The target is a RelE/ParE family toxin of a type II toxin-antitoxin system from Eubacteriales.

Target sequence: MAYSVIMLPAAEEDYREILRYLDRRFESPQAIRTLNQRLREALENLRETPRMYAFSTDEVLRQRGYHKFLIGNYVVLFQIDETNQVVEIYRIFHGSQNYAKYL

Starting antibody Fv, numbered sequentially along each chain: VH: EVKLVESGGGLVQPGGSLRLACATSGFNFKYFVMSWVRQPPGKALEWLGFIQSESRGSTTEYSASVKGRFTISRDNSQSSLYLQMNTLRAEDSATYYCARHAEWLFWNLEYWGQGTLVTVSA VL: DIVMTQSPSSLAVSAGEKVTMNCKSSQSLLDKALQEYMLAWYQQKPGQSPKLLIYWLDARASGVPDRFTGSGSGTDFALTISSVQAEDLAVYYCKQSLNGITFGGGTKLEIK

All structures and effects here are computed predictions, and none comes from an assay.

## Candidate 1: heavy 56 and light 56

Substituting R to F at heavy position 56 and W to T at light position 56 reduces predicted affinity. In CDR-H2, R56 forms a salt bridge with target E12 and a hydrogen bond to the backbone of target M7. Phenylalanine can do neither, and rests against target P9 and E12. Light 56 only grazes the target either way, but its share of the loss is unknown.

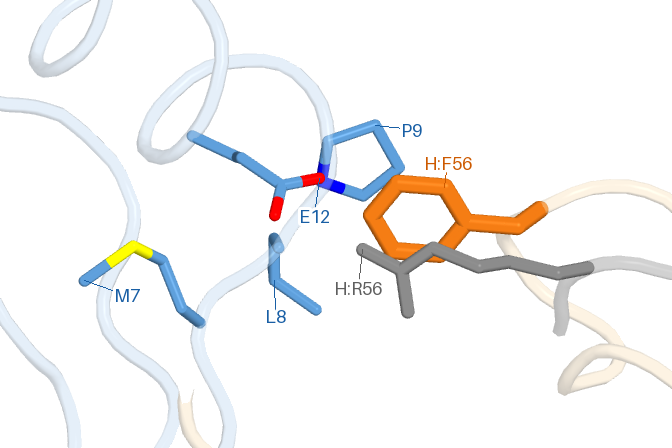
Heavy R to F at position 56 beside target M7, L8, P9 and E12, with the old side chain gray, the new one orange and target residues blue. Only one of the repeated predictions is pictured each time, with dashes for its possible hydrogen bonds; a bond that most other predictions lack is treated as absent in the text.

## Candidate 2: heavy 28, 32 and 105, light 35

Heavy N to L at 28, F to V at 32 and L to V at 105, with light Q to I at 35, seem to hurt predicted binding. Light I35 adds target R33 to its contacts with P29 and I32. However, heavy 28 loses its hydrogen bond to the target N84 backbone, and heavy V32 no longer reaches target S4.

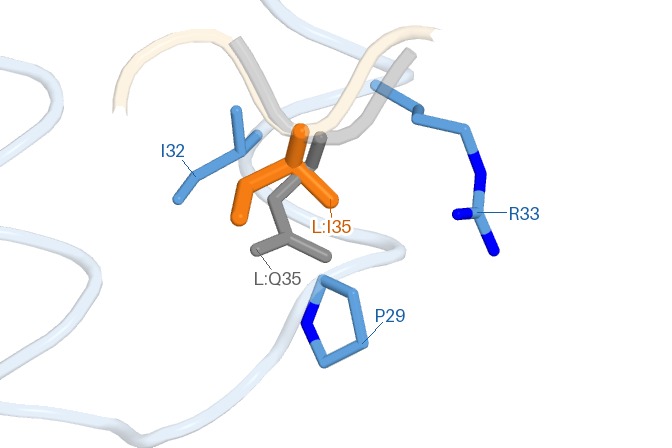
Light Q to I at position 35 with target P29, I32 and R33.

## Candidate 3: heavy 31, 105 and 110, light 36

For heavy Y to I at 31, L to N at 105 and E to Q at 110, with light E to S at 36, the predicted call is far worse. In the parent sequence, heavy Y31 covers target I6 and V86, and light E36 hydrogen-bonds to target N36. Losing these may matter, but the new complex is too uncertain to interpret.

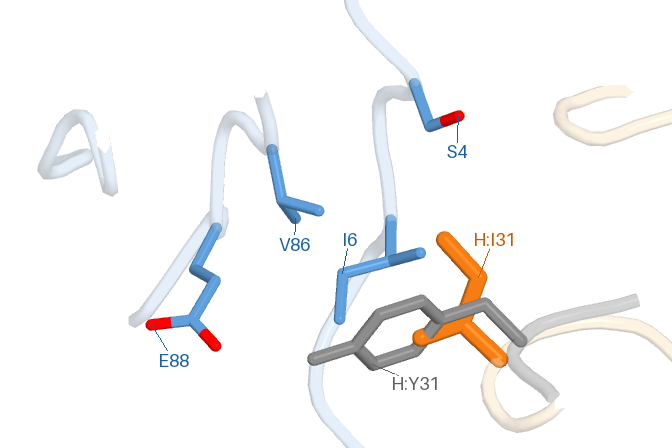
Heavy Y to I at position 31 with target S4, I6, V86 and E88.

## Candidate 4: light 59

The predicted consequence of light A to I at position 59 is strengthened binding. Alanine in CDR-L2 scarcely reaches target R40, whereas isoleucine sits against it. Arginine has a hydrocarbon stem beneath its charged tip, which plausibly suits a larger nonpolar neighbour. This becomes the parent sequence.

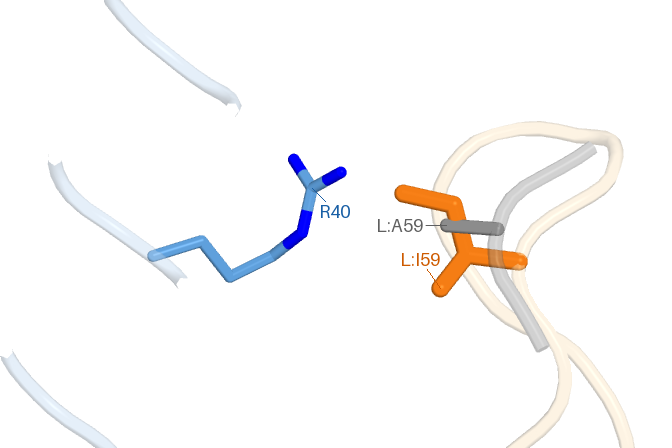
Light A to I at position 59 with target R40.

## Candidate 5: heavy 32

Heavy F to Y at position 32 is probably indistinguishable from the parent sequence in predicted binding. The CDR-H1 ring now hydrogen-bonds to target S4 and touches I6. The new bond may merely replace one with water, and the substitution is not kept.

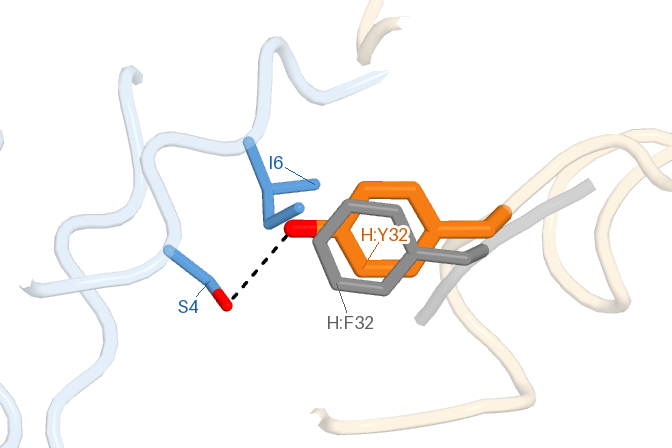
Heavy F to Y at position 32 with target S4 and I6.

## Candidate 6: heavy 28 and light 34

Heavy N to D at 28 with light L to I at 34 appears to have no effect on predicted binding. Light I34 keeps the contact with target L19 and the backbone hydrogen bond to target N36. Heavy D28 loses the bond to target N84, which suggests it is dispensable, although a new salt bridge from heavy E110 to target R47 could compensate.

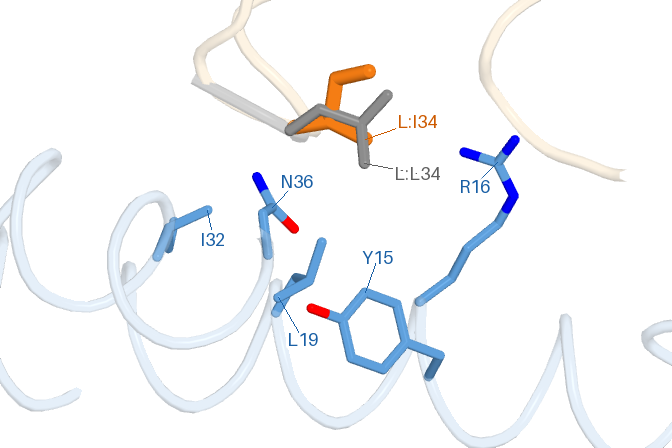
Light L to I at position 34 with target Y15, R16, L19, I32 and N36.

## Candidate 7: heavy 104 and 106, light 34 and 59

Heavy W to I at 104 and F to D at 106, with light L to W at 34 and I to Q at 59, reduce predicted affinity. In CDR-H3, I104 retains target M7 and L43 but loses Y15 and L39, while D106 gives up target R40. Light W34 gains target Y15 and light Q59 hydrogen-bonds to R40, yet these gains apparently fail to offset the losses.

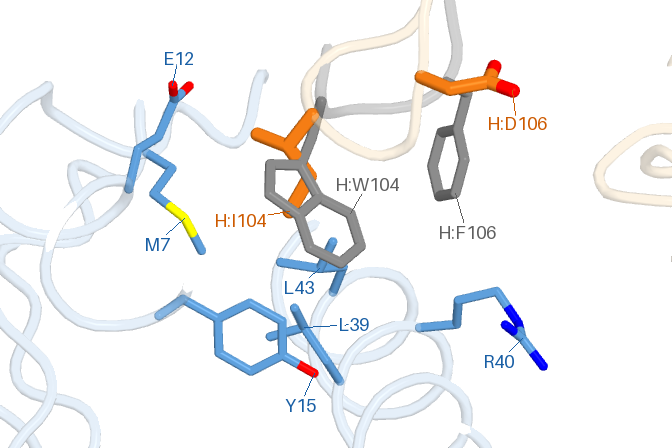
Heavy W to I at 104 and F to D at 106 with target M7, E12, Y15, L39, R40 and L43.

## Candidate 8: light 59

Light I to H at position 59 seems to hurt predicted binding. Histidine still lies against target R40 and even adds a hydrogen bond to it. Since this is the only substitution, the likely lesson is that nonpolar contact is worth more here than a polar partner for the arginine.

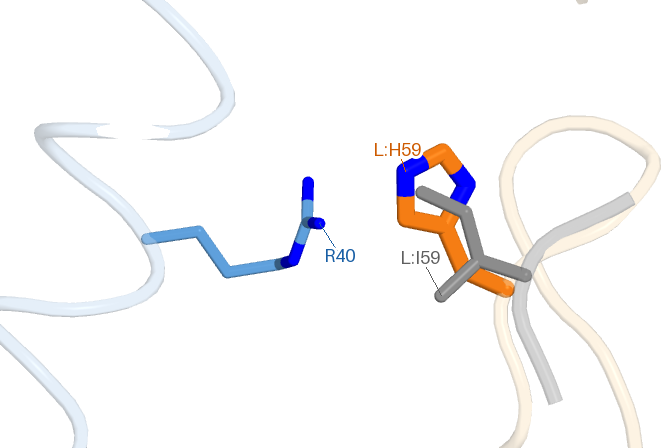
Light I to H at position 59 with target R40.

## Candidate 9: heavy 56 and 107

For heavy R to Y at 56 and W to Y at 107, the predicted call is better. Y56 keeps the hydrogen bond to the target M7 backbone, trades the E12 salt bridge for a hydrogen bond, and lays its ring along target L8, P9 and E12. Tyrosine thus offers both a flat surface and a polar tip. Position 107 stays out of contact, making 56 the likelier contributor, though neither is tested alone. Both enter the parent sequence.

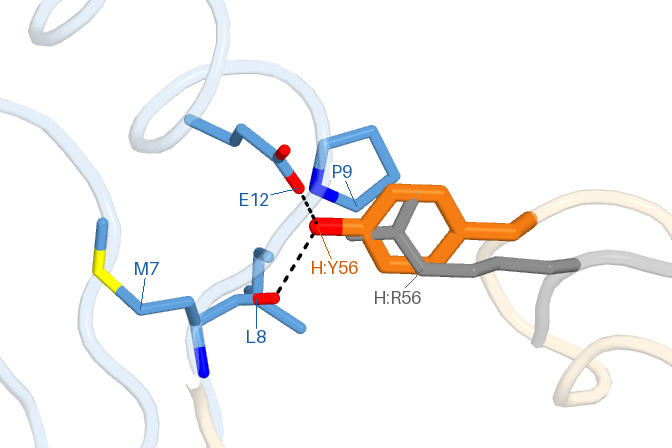
Heavy R to Y at position 56 with target M7, L8, P9 and E12.

## Candidate 10: heavy 31, 32 and 106, light 59

Heavy Y to F at 31, F to P at 32 and F to I at 106, with light I to E at 59, give greatly weakened binding in the prediction. Heavy F31 lacks the hydroxyl that bonds to target E88. Heavy P32 abandons target S4 and I6 and may distort CDR-H1, while heavy I106 loses target E12. A salt bridge from light E59 to target R40 does not rescue the set.

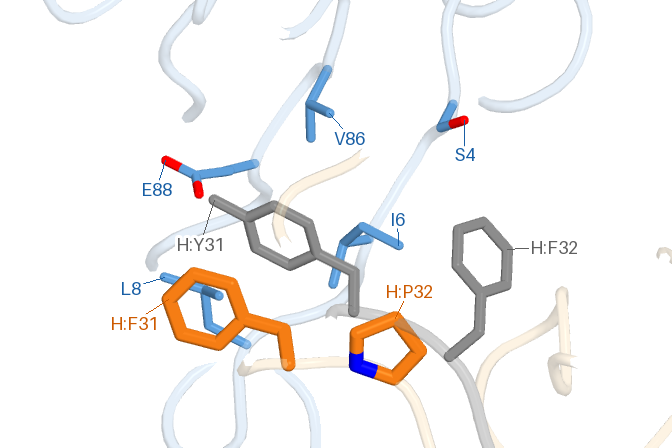
Heavy Y to F at 31 and F to P at 32 with target S4, I6, L8, V86 and E88.

## Candidate 11: heavy 55, 56 and 106, light 34

With heavy S to R at 55, Y to K at 56 and F to N at 106, plus light L to H at 34, predicted binding is probably looser than in the parent sequence. Heavy R55 and K56 form salt bridges with target E88 and E12, but their predecessors' contacts along target M7 to P9 disappear. Heavy N106 loses E12, and light H34 keeps the leucine's contacts. Charge pairing seems a poor exchange for a close fit.

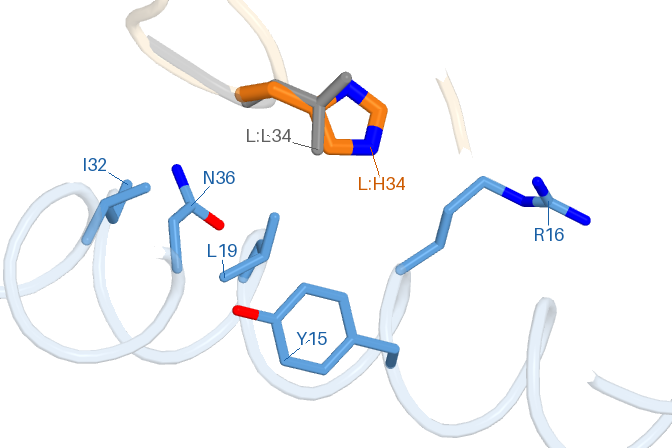
Light L to H at position 34 with target Y15, R16, L19, I32 and N36.

## Candidate 12: heavy 106 and light 33

Heavy F to L at 106 with light A to G at 33 appears to leave predicted binding unchanged. Heavy L106 only brushes target E12, and light 33 loses a marginal contact with target R16. Neither original side chain seems to contribute much.

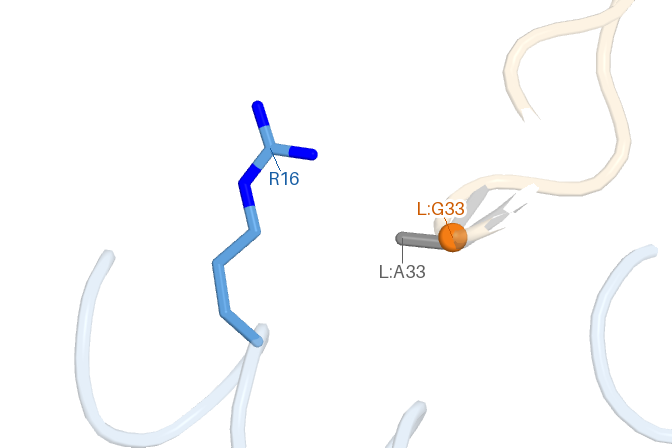
Light A to G at position 33 with target R16.

## Candidate 13: heavy 58

The heavy S to G substitution at position 58 is neutral with respect to predicted affinity. Neither residue engages the target from this part of CDR-H2. Light Y55 also slips off target R40 without evident cost.

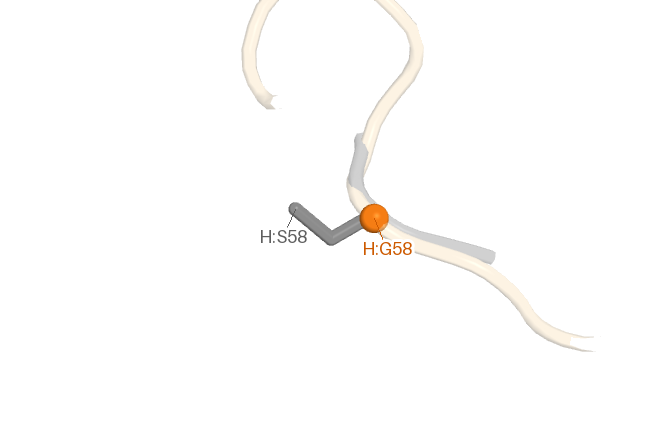
Heavy S to G at position 58, with no target residue close enough to draw.

## Candidate 14: light 36

Light E to T at position 36 seems to hurt predicted binding severely. Glutamate extends from CDR-L1 to lie against target R33 and hydrogen-bond to target N36. Threonine, probably too short, does neither, and heavy W104 and light Y55 also lose target R40. The same position may account for part of the loss in candidate 3.

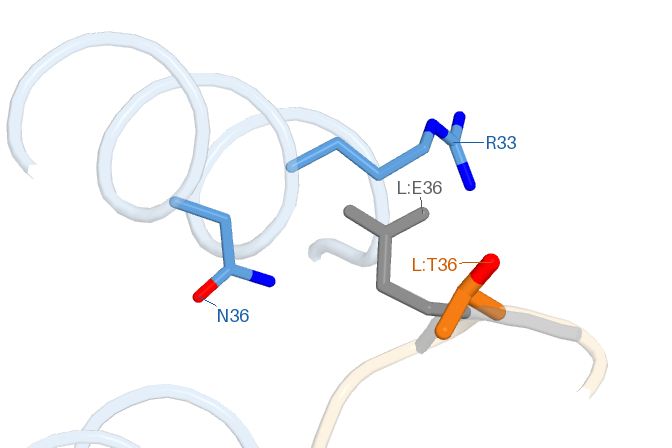
Light E to T at position 36 with target R33 and N36.

## Candidate 15: heavy 28 and 104, light 33 and 34

For heavy N to A at 28 and W to Y at 104, with light A to V at 33 and L to F at 34, the predicted call is better. Light V33 settles against target R16, L19 and R20. Light F34 adds target Y15 and R16 while keeping L19 and the backbone bond to N36. Meanwhile, heavy A28 loses the bond to target N84, and heavy Y104 retains only target L43. Fuller coverage of the helix by CDR-L1 is a plausible explanation, but no substitution is isolated. All four enter the parent sequence.

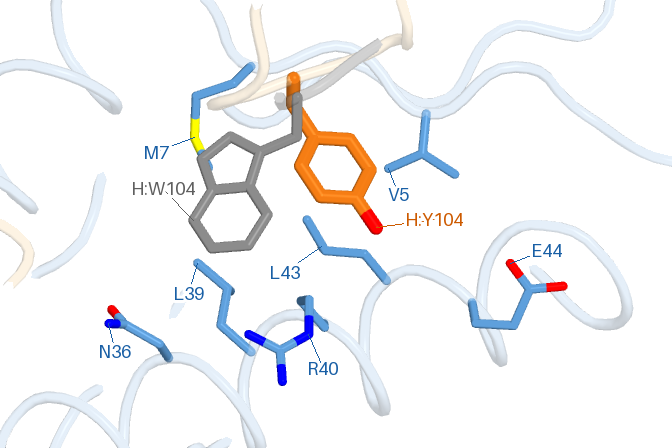
Heavy W to Y at position 104 with target V5, M7, N36, L39, R40, L43 and E44.

## Candidate 16: heavy 56, 105 and 106, light 36

The predicted consequence of heavy Y to F at 56, L to P at 105 and F to I at 106, with light E to Q at 36, is preserved binding. Heavy F56 loses its hydrogen bonds but stays on target L8 and P9. Light Q36 loses the bond to target N36 but still reaches R33. Shape may matter more than these bonds, although new contacts, such as heavy Y104 with target L39, could mask a cost. Heavy 105 and 106 remain out of contact.

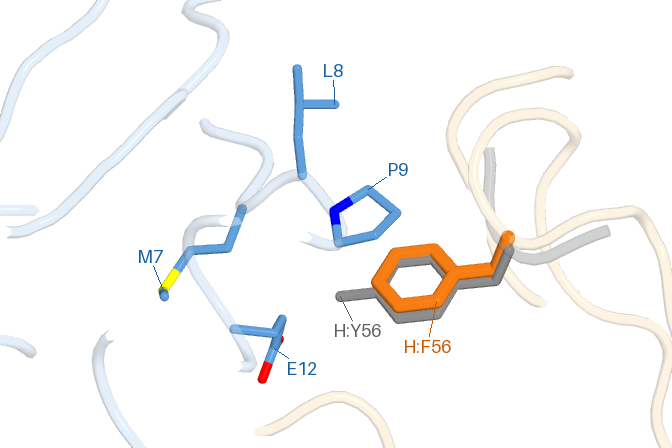
Heavy Y to F at position 56 with target M7, L8, P9 and E12.

## Candidate 17: heavy 55 and 105, light 38 and 61

Heavy S to P at 55 and L to F at 105, with light M to A at 38 and A to H at 61, are probably indistinguishable from the parent sequence in predicted binding. Heavy P55 adds target L8, and heavy F105 reaches target M7, E12 and L39. Neither light position engages the target. The contacts do not explain why the added surface brings no gain.

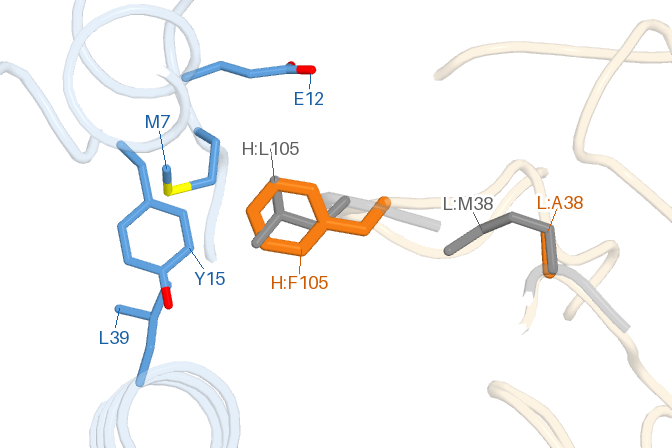
Heavy L to F at 105 and light M to A at 38 with target M7, E12, Y15 and L39.

## Candidate 18: heavy 32

Heavy F to H at position 32 appears to have no effect on predicted binding. Histidine hydrogen-bonds to target S4 but gives up I6. As with tyrosine, another ring seems acceptable here without being an improvement.

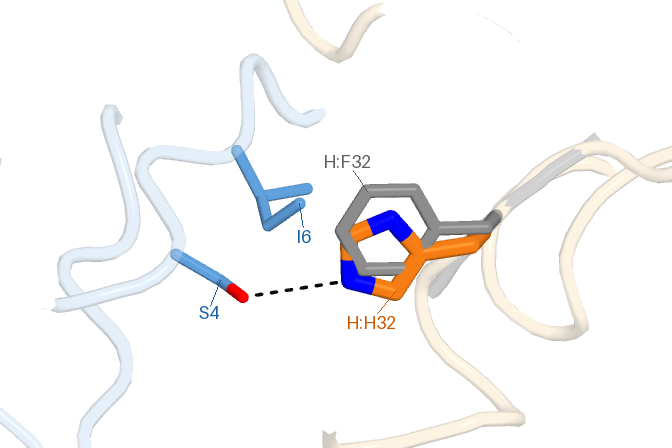
Heavy F to H at position 32 with target S4 and I6.

## What the predictions favor

The best design is candidate 15, predicted to bind far better than the start and with a confidently modelled interface. It carries heavy A28, Y56, Y104 and Y107, and light V33, F34 and I59.

Final sequence: VH: EVKLVESGGGLVQPGGSLRLACATSGFAFKYFVMSWVRQPPGKALEWLGFIQSESYGSTTEYSASVKGRFTISRDNSQSSLYLQMNTLRAEDSATYYCARHAEYLFYNLEYWGQGTLVTVSA VL: DIVMTQSPSSLAVSAGEKVTMNCKSSQSLLDKVFQEYMLAWYQQKPGQSPKLLIYWLDIRASGVPDRFTGSGSGTDFALTISSVQAEDLAVYYCKQSLNGITFGGGTKLEIK

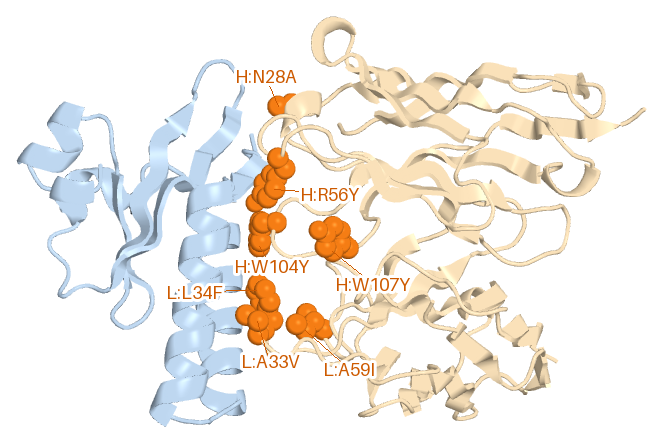
The final complex, with the target pale blue, the antibody pale orange and side chains that differ from the start as orange spheres.

On the light chain, the predictions favor a long side chain at 36 that reaches target R33, preferably glutamate, and a nonpolar isoleucine at 59 against target R40. These have the clearest support, from single substitutions. Valine at 33 and phenylalanine at 34 appear to suit the target helix from Y15 to R20, though they improve the design only as part of a set.

On the heavy chain, the favored design keeps tyrosine at 31 over target I6, V86 and E88, a ring at 32 beside target S4, and tyrosine at 56 along target M7 to E12. It also has an aromatic at 104 against target L43 and the unchanged E103 paired with target R47. Heavy 28, 58, 105 and 106 look more permissive.

The predictions argue against shortening light 36, making light 59 polar, or removing the rings at heavy 31 and 32, although that last evidence comes from combined substitutions. Above all, avoid giving up a close fit just to add a hydrogen bond or salt bridge.